# Interface mutations in a minibinder against a Thermotogales Zn-dependent hydrolase

The surface covered by the binder on its target, a Zn-dependent hydrolase (glyoxylase) from Thermotogales, was formed by helices and loops. It presented aromatic, aliphatic and proline side chains together with several charged residues.

Target sequence: MNLAKLSLSQIEILKTSGEFETSTYKFNLDGITYLIDPGFGIGGKVKKDRQVDVIITHGHYDHISGLPEIDFDRIYISPEDSIALTDPISNLSAFFTEPFAFEVEWYNIDEYFQTIVAPGHTPGSRIIIFEGVIFTGDVVFSNSIGRVDLYVDKLEQAEMRKQMTATIKRLRGLFKTLPEDWYICPGHGDIVTIKRLFEINPFFK

The binder, 81 residues long, met this surface with three helices.

Starting design: SFKQHLAGLNKAQFEAIRDQIMSKYFSAKANKEELEAEGPMEHAERIAFLQRFMTNLLKYKRIVKQAYRDKFGETLEFPGL

The predicted pose of the binder on its target:
């Protein structure tokens, strides 16, 4: 496994406003500026003097709603969550706010980044792993995990819960093999080290 | 904008959206009614969440229904809703 190096000091953390406070992450790597999960209001928080590439951990509205506000070149998302770009039910905007759709060319995130397939919160949830920093989206938070009860169909909810349980079990095993001083950068809330994650997160203790 | 997105859709795509809205609405309603029968106080938070989903789906329905009428001059039917 050959991971690109990324340190926390290279990452700008932009807390976006609106209905949810999403952590949008910005960093430069190999001459490219990346923006992870552009939340609502991101356009007022980034300079528009060059294009960015966008990485989307999962297709919920609060992680994609900033797309119309920014000057981007490419968008990377999982194939499973790509439908959420144009489907307000899949991206949950239909349930929480005004329906959102943004028709755009997208690229398979798995072909360009080292990802971990992490279904449960959404079918196409991805964790993006670098040497030093792990972007967990809404799969793993500092002291909790992502909700799986946003699906109103009982069979769909049961399937997502089953997938999340399996995902968390795999991540516990994987994170134990990684350096304890690497950072977990979630879609909401605080950044913690892997060491701290295992100290405070009930699903990782 | 979302209205511009809807303006680009054909009748089959609108019908797919209608079916999706109805499926989610009636699934939420059935789940909510089951929880109410089990124990409304025990499940109060989940019941309120499902009610919020149903209410917002009806708002989404109205937007879709209006867009269909604007584009095709016809009423998109939501049987039973």

Each round mutated the working design, meaning the best variant up to that point. All structures were predicted and all effects came from comparing computed interface scores, so nothing was measured.

## 1. Asn31 to Asp

Binder Asn31, on helix 2, lay against target Lys154 and was mutated to Asp. The mutation was predicted to be deleterious and was dropped. Asp31 still touched Lys154 but formed no salt bridge, and binder Arg52 lost its salt bridge to target Glu19. The local contacts did not explain the result.

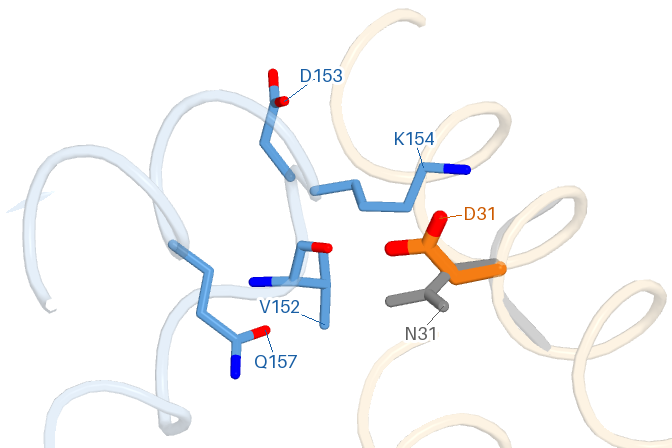
Asn31 to Asp, with the old side chain in gray, the new one in orange, and target Val152, Asp153, Lys154 and Gln157 in blue. Each close-up shows one of several predicted models, with close polar atoms joined by dashes; a bond that most other predictions lack is treated as absent in the text.

## 2. Phe2 to Arg

On helix 1, binder Phe2, which rested on target Pro88, Pro99 and Ala101, was changed to Arg. Predicted affinity was lower, so Phe2 stayed. Arg2 formed a salt bridge with target Glu98 and a hydrogen bond to the Pro99 backbone, but left Pro88 and Ala101. The polar bonds apparently did not make up for the lost nonpolar contact.

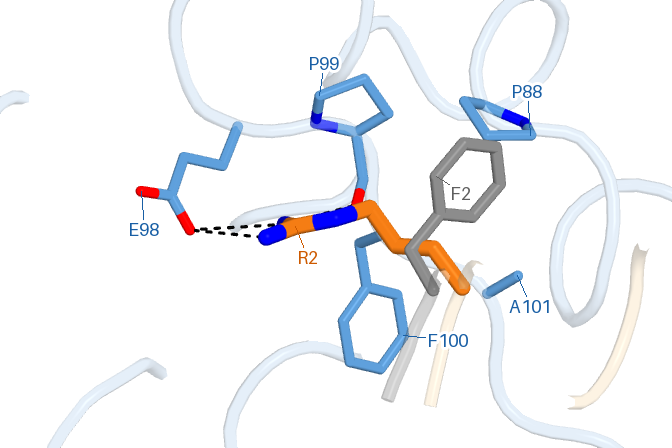
Phe2 to Arg beside target Pro88, Glu98, Pro99 and Ala101.

## 3. Phe53 to Met

Binder Phe53, on helix 3, contacted target Phe95, Phe96, Leu150 and Val152 and was replaced by Met. This was predicted to improve binding greatly, and the variant became the working design. Met53 kept all these partners except Leu150. Elsewhere, binder Lys24 reached target Phe95 and binder His5 hydrogen-bonded to target Glu103, although some other contacts lapsed. A slimmer, flexible side chain may have let the helices settle better against this hydrophobic patch.

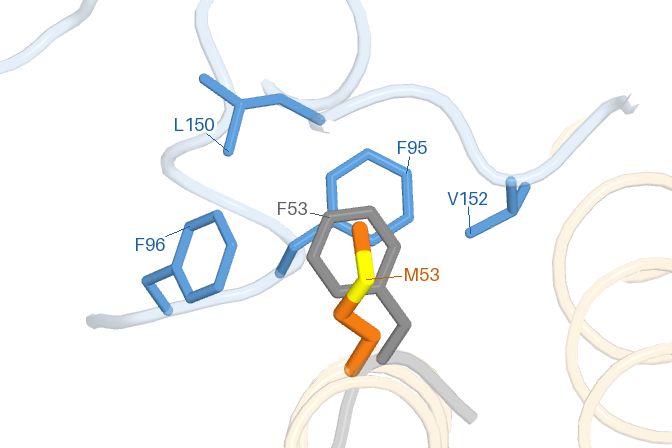
Phe53 to Met among target Phe95, Phe96, Leu150 and Val152.

## 4. Met53 to Arg

The binder's new Met53, in contact with target Phe95, Phe96 and Val152, was next mutated to Arg. The change was predicted to destabilize the complex severely and was rejected. Arg53 touched only Phe96, the binder shifted, and its Lys24 and Ser27 lost their polar bonds to target Asp153. The hydrophobic patch probably could not accommodate a charge.

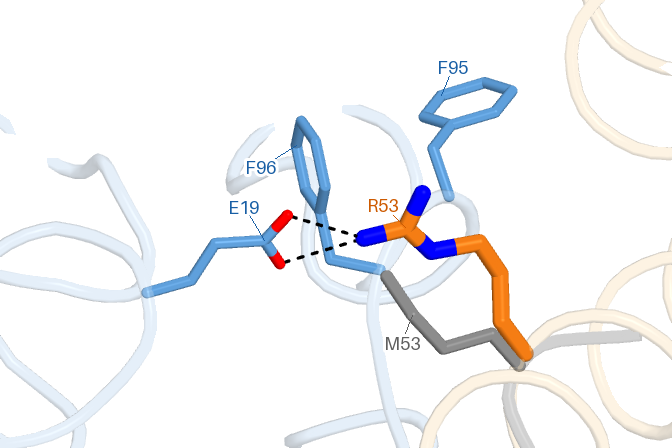
Met53 to Arg near target Glu19, Phe95 and Phe96, with the old binder laid onto the new pose.

## 5. Phe49 to Asn

Binder Phe49, one helical turn from Met53, leaned on target Phe96 and Leu150 and was changed to Asn. The variant was inferior by the score and was set aside. Asn49 made no persistent contact with the target, suggesting that it was too short and polar for these nonpolar partners.

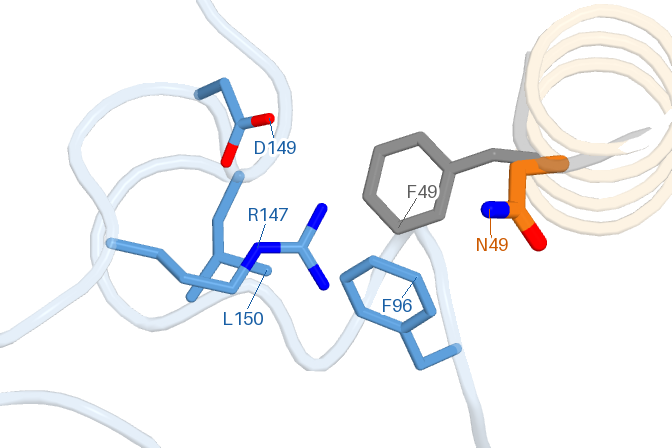
Phe49 to Asn with target Phe96, Arg147, Asp149 and Leu150.

## 6. Ser27 to Lys and Phe49 to Tyr

This round combined Ser27 to Lys with Phe49 to Tyr. Binder Ser27, on helix 2, had hydrogen-bonded to target Asp153, while Phe49 had touched target Phe96 and Leu150. The pair was predicted to impair binding, and neither was kept. Lys27 formed a salt bridge with Asp153, and Tyr49 added a hydrogen bond to the Leu150 backbone, but binder His5 and Gln20 lost packing contacts. The local gains did not explain the decline, which could not be assigned to either mutation.

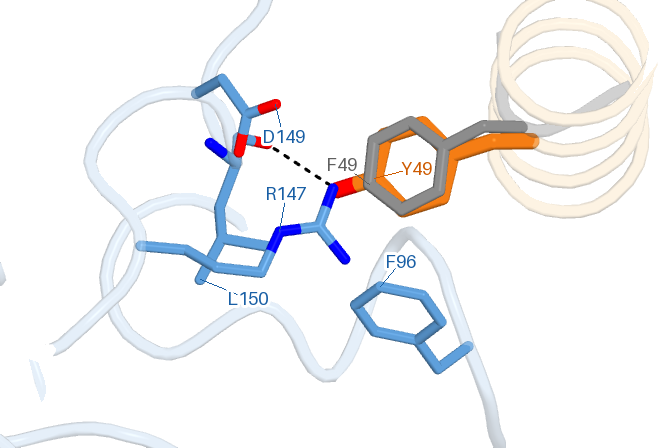
Phe49 to Tyr beside target Phe96, Arg147, Asp149 and Leu150.

## 7. Lys24 to Leu

Binder Lys24, on helix 2, was mutated to Leu. The lysine had lain along target Ile89, Phe95 and Val152 and formed salt bridges with Asp153 and Glu156. Predicted affinity was much lower, and Lys24 was retained. Leu24 still met Ile89 and Phe95 but lost Val152 and the salt bridges. Lysine probably suited this site because its hydrocarbon stem covered nonpolar surface while its amine reached the acidic residues.

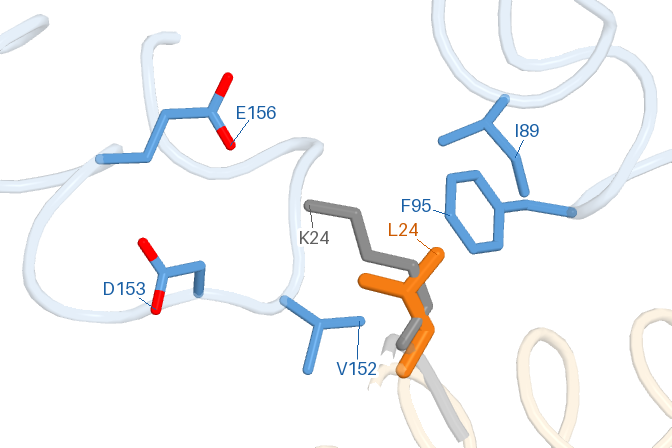
Lys24 to Leu among target Ile89, Phe95, Val152, Asp153 and Glu156.

## 8. Gln20 to Ala and Phe49 to Met

Gln20 to Ala was paired with Phe49 to Met. Binder Gln20, on helix 2, had contacted target Ile89, and Phe49 had contacted target Phe96 and Leu150. Together the mutations were predicted to be beneficial, and both entered the working design. Ala20 only grazed Ile89, Met49 stayed on Phe96, and binder Arg46 gained contact with target Asp149 and a hydrogen bond to the Tyr151 backbone. Reduced bulk may have eased the fit, although neither mutation was tested alone.

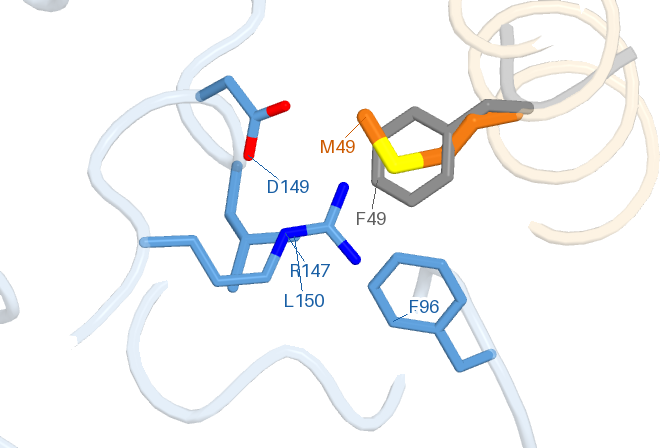
Phe49 to Met near target Phe96, Arg147, Asp149 and Leu150.

## 9. Met53 to Trp

Binder Met53, still against target Phe95, Phe96 and Val152, was enlarged to Trp. This was predicted to destabilize the complex, so Met53 remained. Trp53 additionally reached target Leu150, but binder Lys24, Ser27 and Ala28 all lost contact with Val152. The large ring likely crowded helix 2 away, consistent with the earlier preference for Met over Phe.

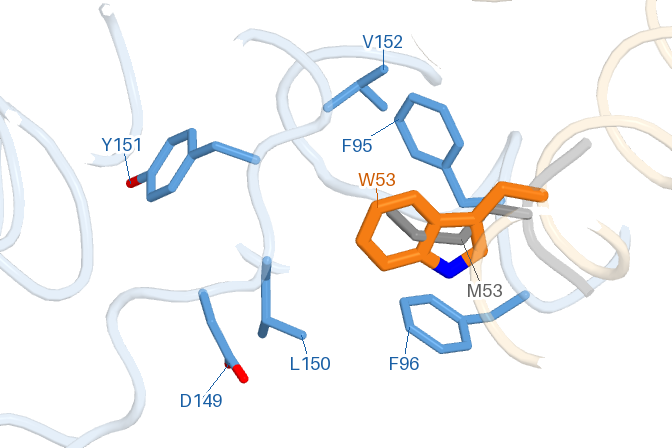
Met53 to Trp with target Phe95, Phe96, Leu150 and Val152.

## 10. Tyr60 to Phe

On helix 3, binder Tyr60 sat among target Pro88, Ile89, Ala94 and Pro99 and was changed to Phe. The mutation was predicted to be neutral and was not adopted. Phe60 kept the same partners, implying that the ring mattered more than the hydroxyl.

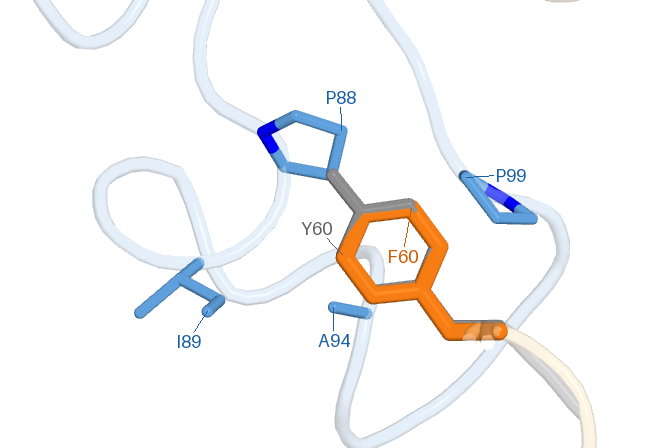
Tyr60 to Phe among target Pro88, Ile89, Ala94 and Pro99.

## 11. Asn31 to Phe and Arg46 to Gln

Asn31 to Phe was combined with Arg46 to Gln. Binder Asn31 had touched target Lys154 and hydrogen-bonded to the Val152 backbone. Binder Arg46, on helix 3, had hydrogen-bonded to target Gln157 and the backbone of Asp149 and Tyr151. Predicted affinity was essentially unchanged, and the working design stood. Phe31 lay against Lys154 and Gln157, whereas Gln46 merely brushed Asp149 and Gln157. Either the lost hydrogen bonds contributed little or the new packing offset them.

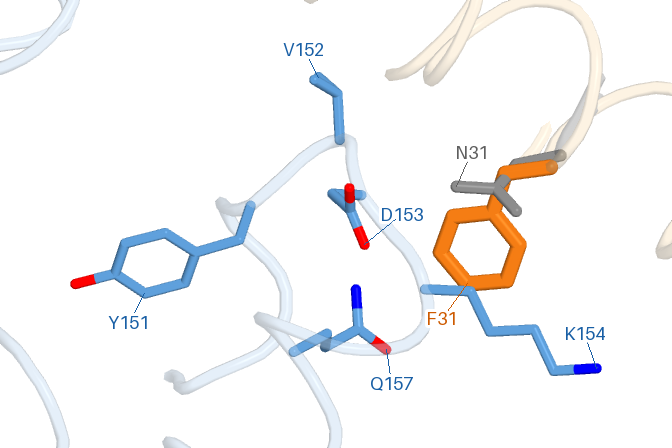
Asn31 to Phe beside target Val152, Lys154 and Gln157.

## 12. Phe2 to Val

Binder Phe2, on target Pro88, Pro99 and Ala101, was mutated to Val. The variant was superior by the score and became the working design. Val2 kept Pro99 and Ala101, and binder Ser1 gained a backbone-to-backbone hydrogen bond with Ala101. Farther away, binder Arg46 exchanged some hydrogen bonds for a salt bridge with target Asp149. A small nonpolar side chain may have let the binder's N terminus approach more closely.

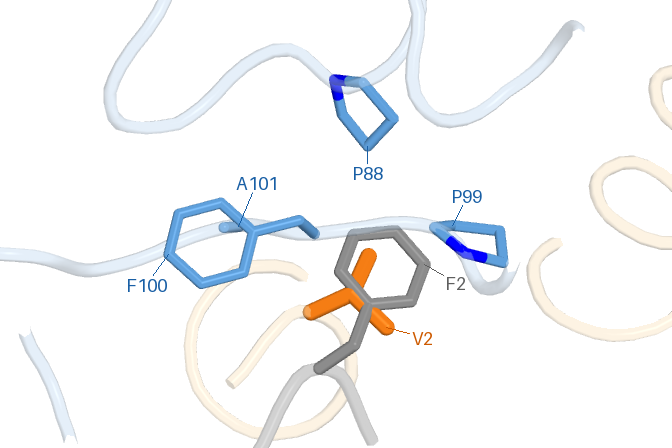
Phe2 to Val with target Pro88, Pro99, Phe100 and Ala101.

## 13. Arg46 to Met and Arg52 to Lys

Helix 3 received both Arg46 to Met and Arg52 to Lys. Binder Arg46 had paired with target Asp149 while lying near the like charge of target Arg147. Binder Arg52 had paired with target Glu19, touched Phe96 and hydrogen-bonded to its backbone. The combination was predicted to be neutral and was not carried forward. Met46 still touched Asp149, and Lys52 lost only the hydrogen bond. At position 46, the loss of attraction and relief of repulsion may have cancelled.

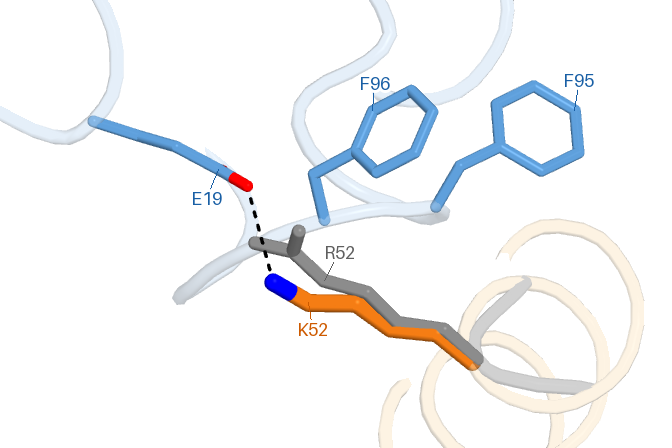
Arg52 to Lys near target Glu19, Phe95 and Phe96.

## 14. Asn31 to Glu

Binder Asn31, hydrogen-bonded to the backbone of target Val152, was changed to Glu. The variant was comparable by the score, and Asn31 stayed. Glu31 made only glancing contact with Val152, so the hydrogen bond appeared dispensable. Negative charge alone therefore seemed an unlikely explanation for the Asp result in round 1, although the working design had since changed.

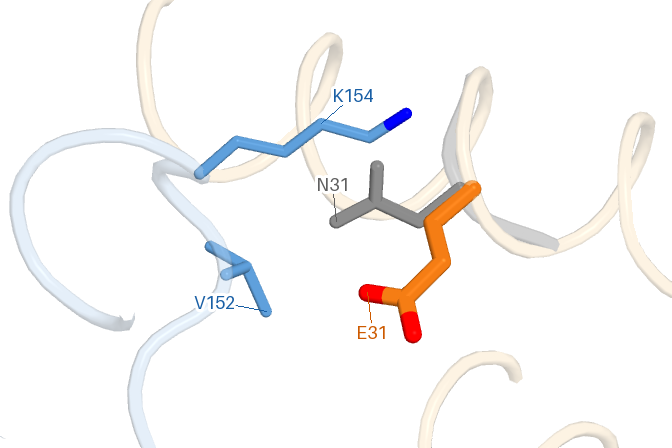
Asn31 to Glu beside target Val152 and Lys154.

## 15. Arg52 to Lys

Binder Arg52, which engaged target Glu19 and Phe96, was mutated to Lys on its own. Predicted affinity hardly moved, and Arg52 was kept. Lys52 preserved the salt bridge and the Phe96 contact without the backbone hydrogen bond, suggesting that either long, basic side chain sufficed.

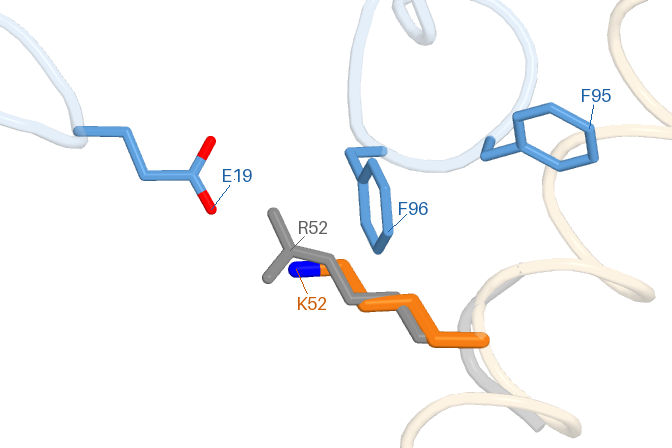
Arg52 to Lys with target Glu19, Phe95 and Phe96.

## Final design and interface preferences

The best design was the one from round 12, which carried Phe2 to Val, Gln20 to Ala, Phe49 to Met and Phe53 to Met. It was far superior to the starting design by the score, and its interface was predicted with confidence.

Final design: SVKQHLAGLNKAQFEAIRDAIMSKYFSAKANKEELEAEGPMEHAERIAMLQRMMTNLLKYKRIVKQAYRDKFGETLEFPGL

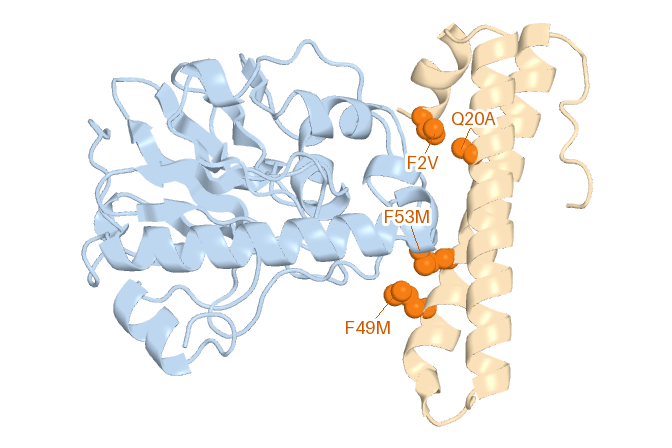
The final complex, with the target in pale blue, the binder in pale orange and the side chains that differ from the start as orange spheres.

The largest predicted effects arose at binder positions 53 and 24. At 53, the predictions favored flexible, nonpolar Met against target Phe95, Phe96 and Val152. At 24, they favored Lys, which spanned nonpolar surface to reach target Glu156. They also favored a small hydrophobic residue at binder position 2, against target Pro99 and Ala101, and a nonpolar one at 49, where Met did well in combination with Ala20.

Other binder positions allowed more choice. Tyr or Phe served at 60, against the target's prolines and Ile89, and Arg or Lys served at 52, opposite target Glu19. Positions 31 and 46 accepted varied side chains, although 46 was changed only in pairs.

The predictions disfavored Arg or bulky rings at binder position 53, Leu at 24, Asn at 49, Arg at 2, Asp at 31, and Lys27 combined with Tyr49. Overall, they favored well-fitted nonpolar contact and an intact Lys24 over additional polar bonds.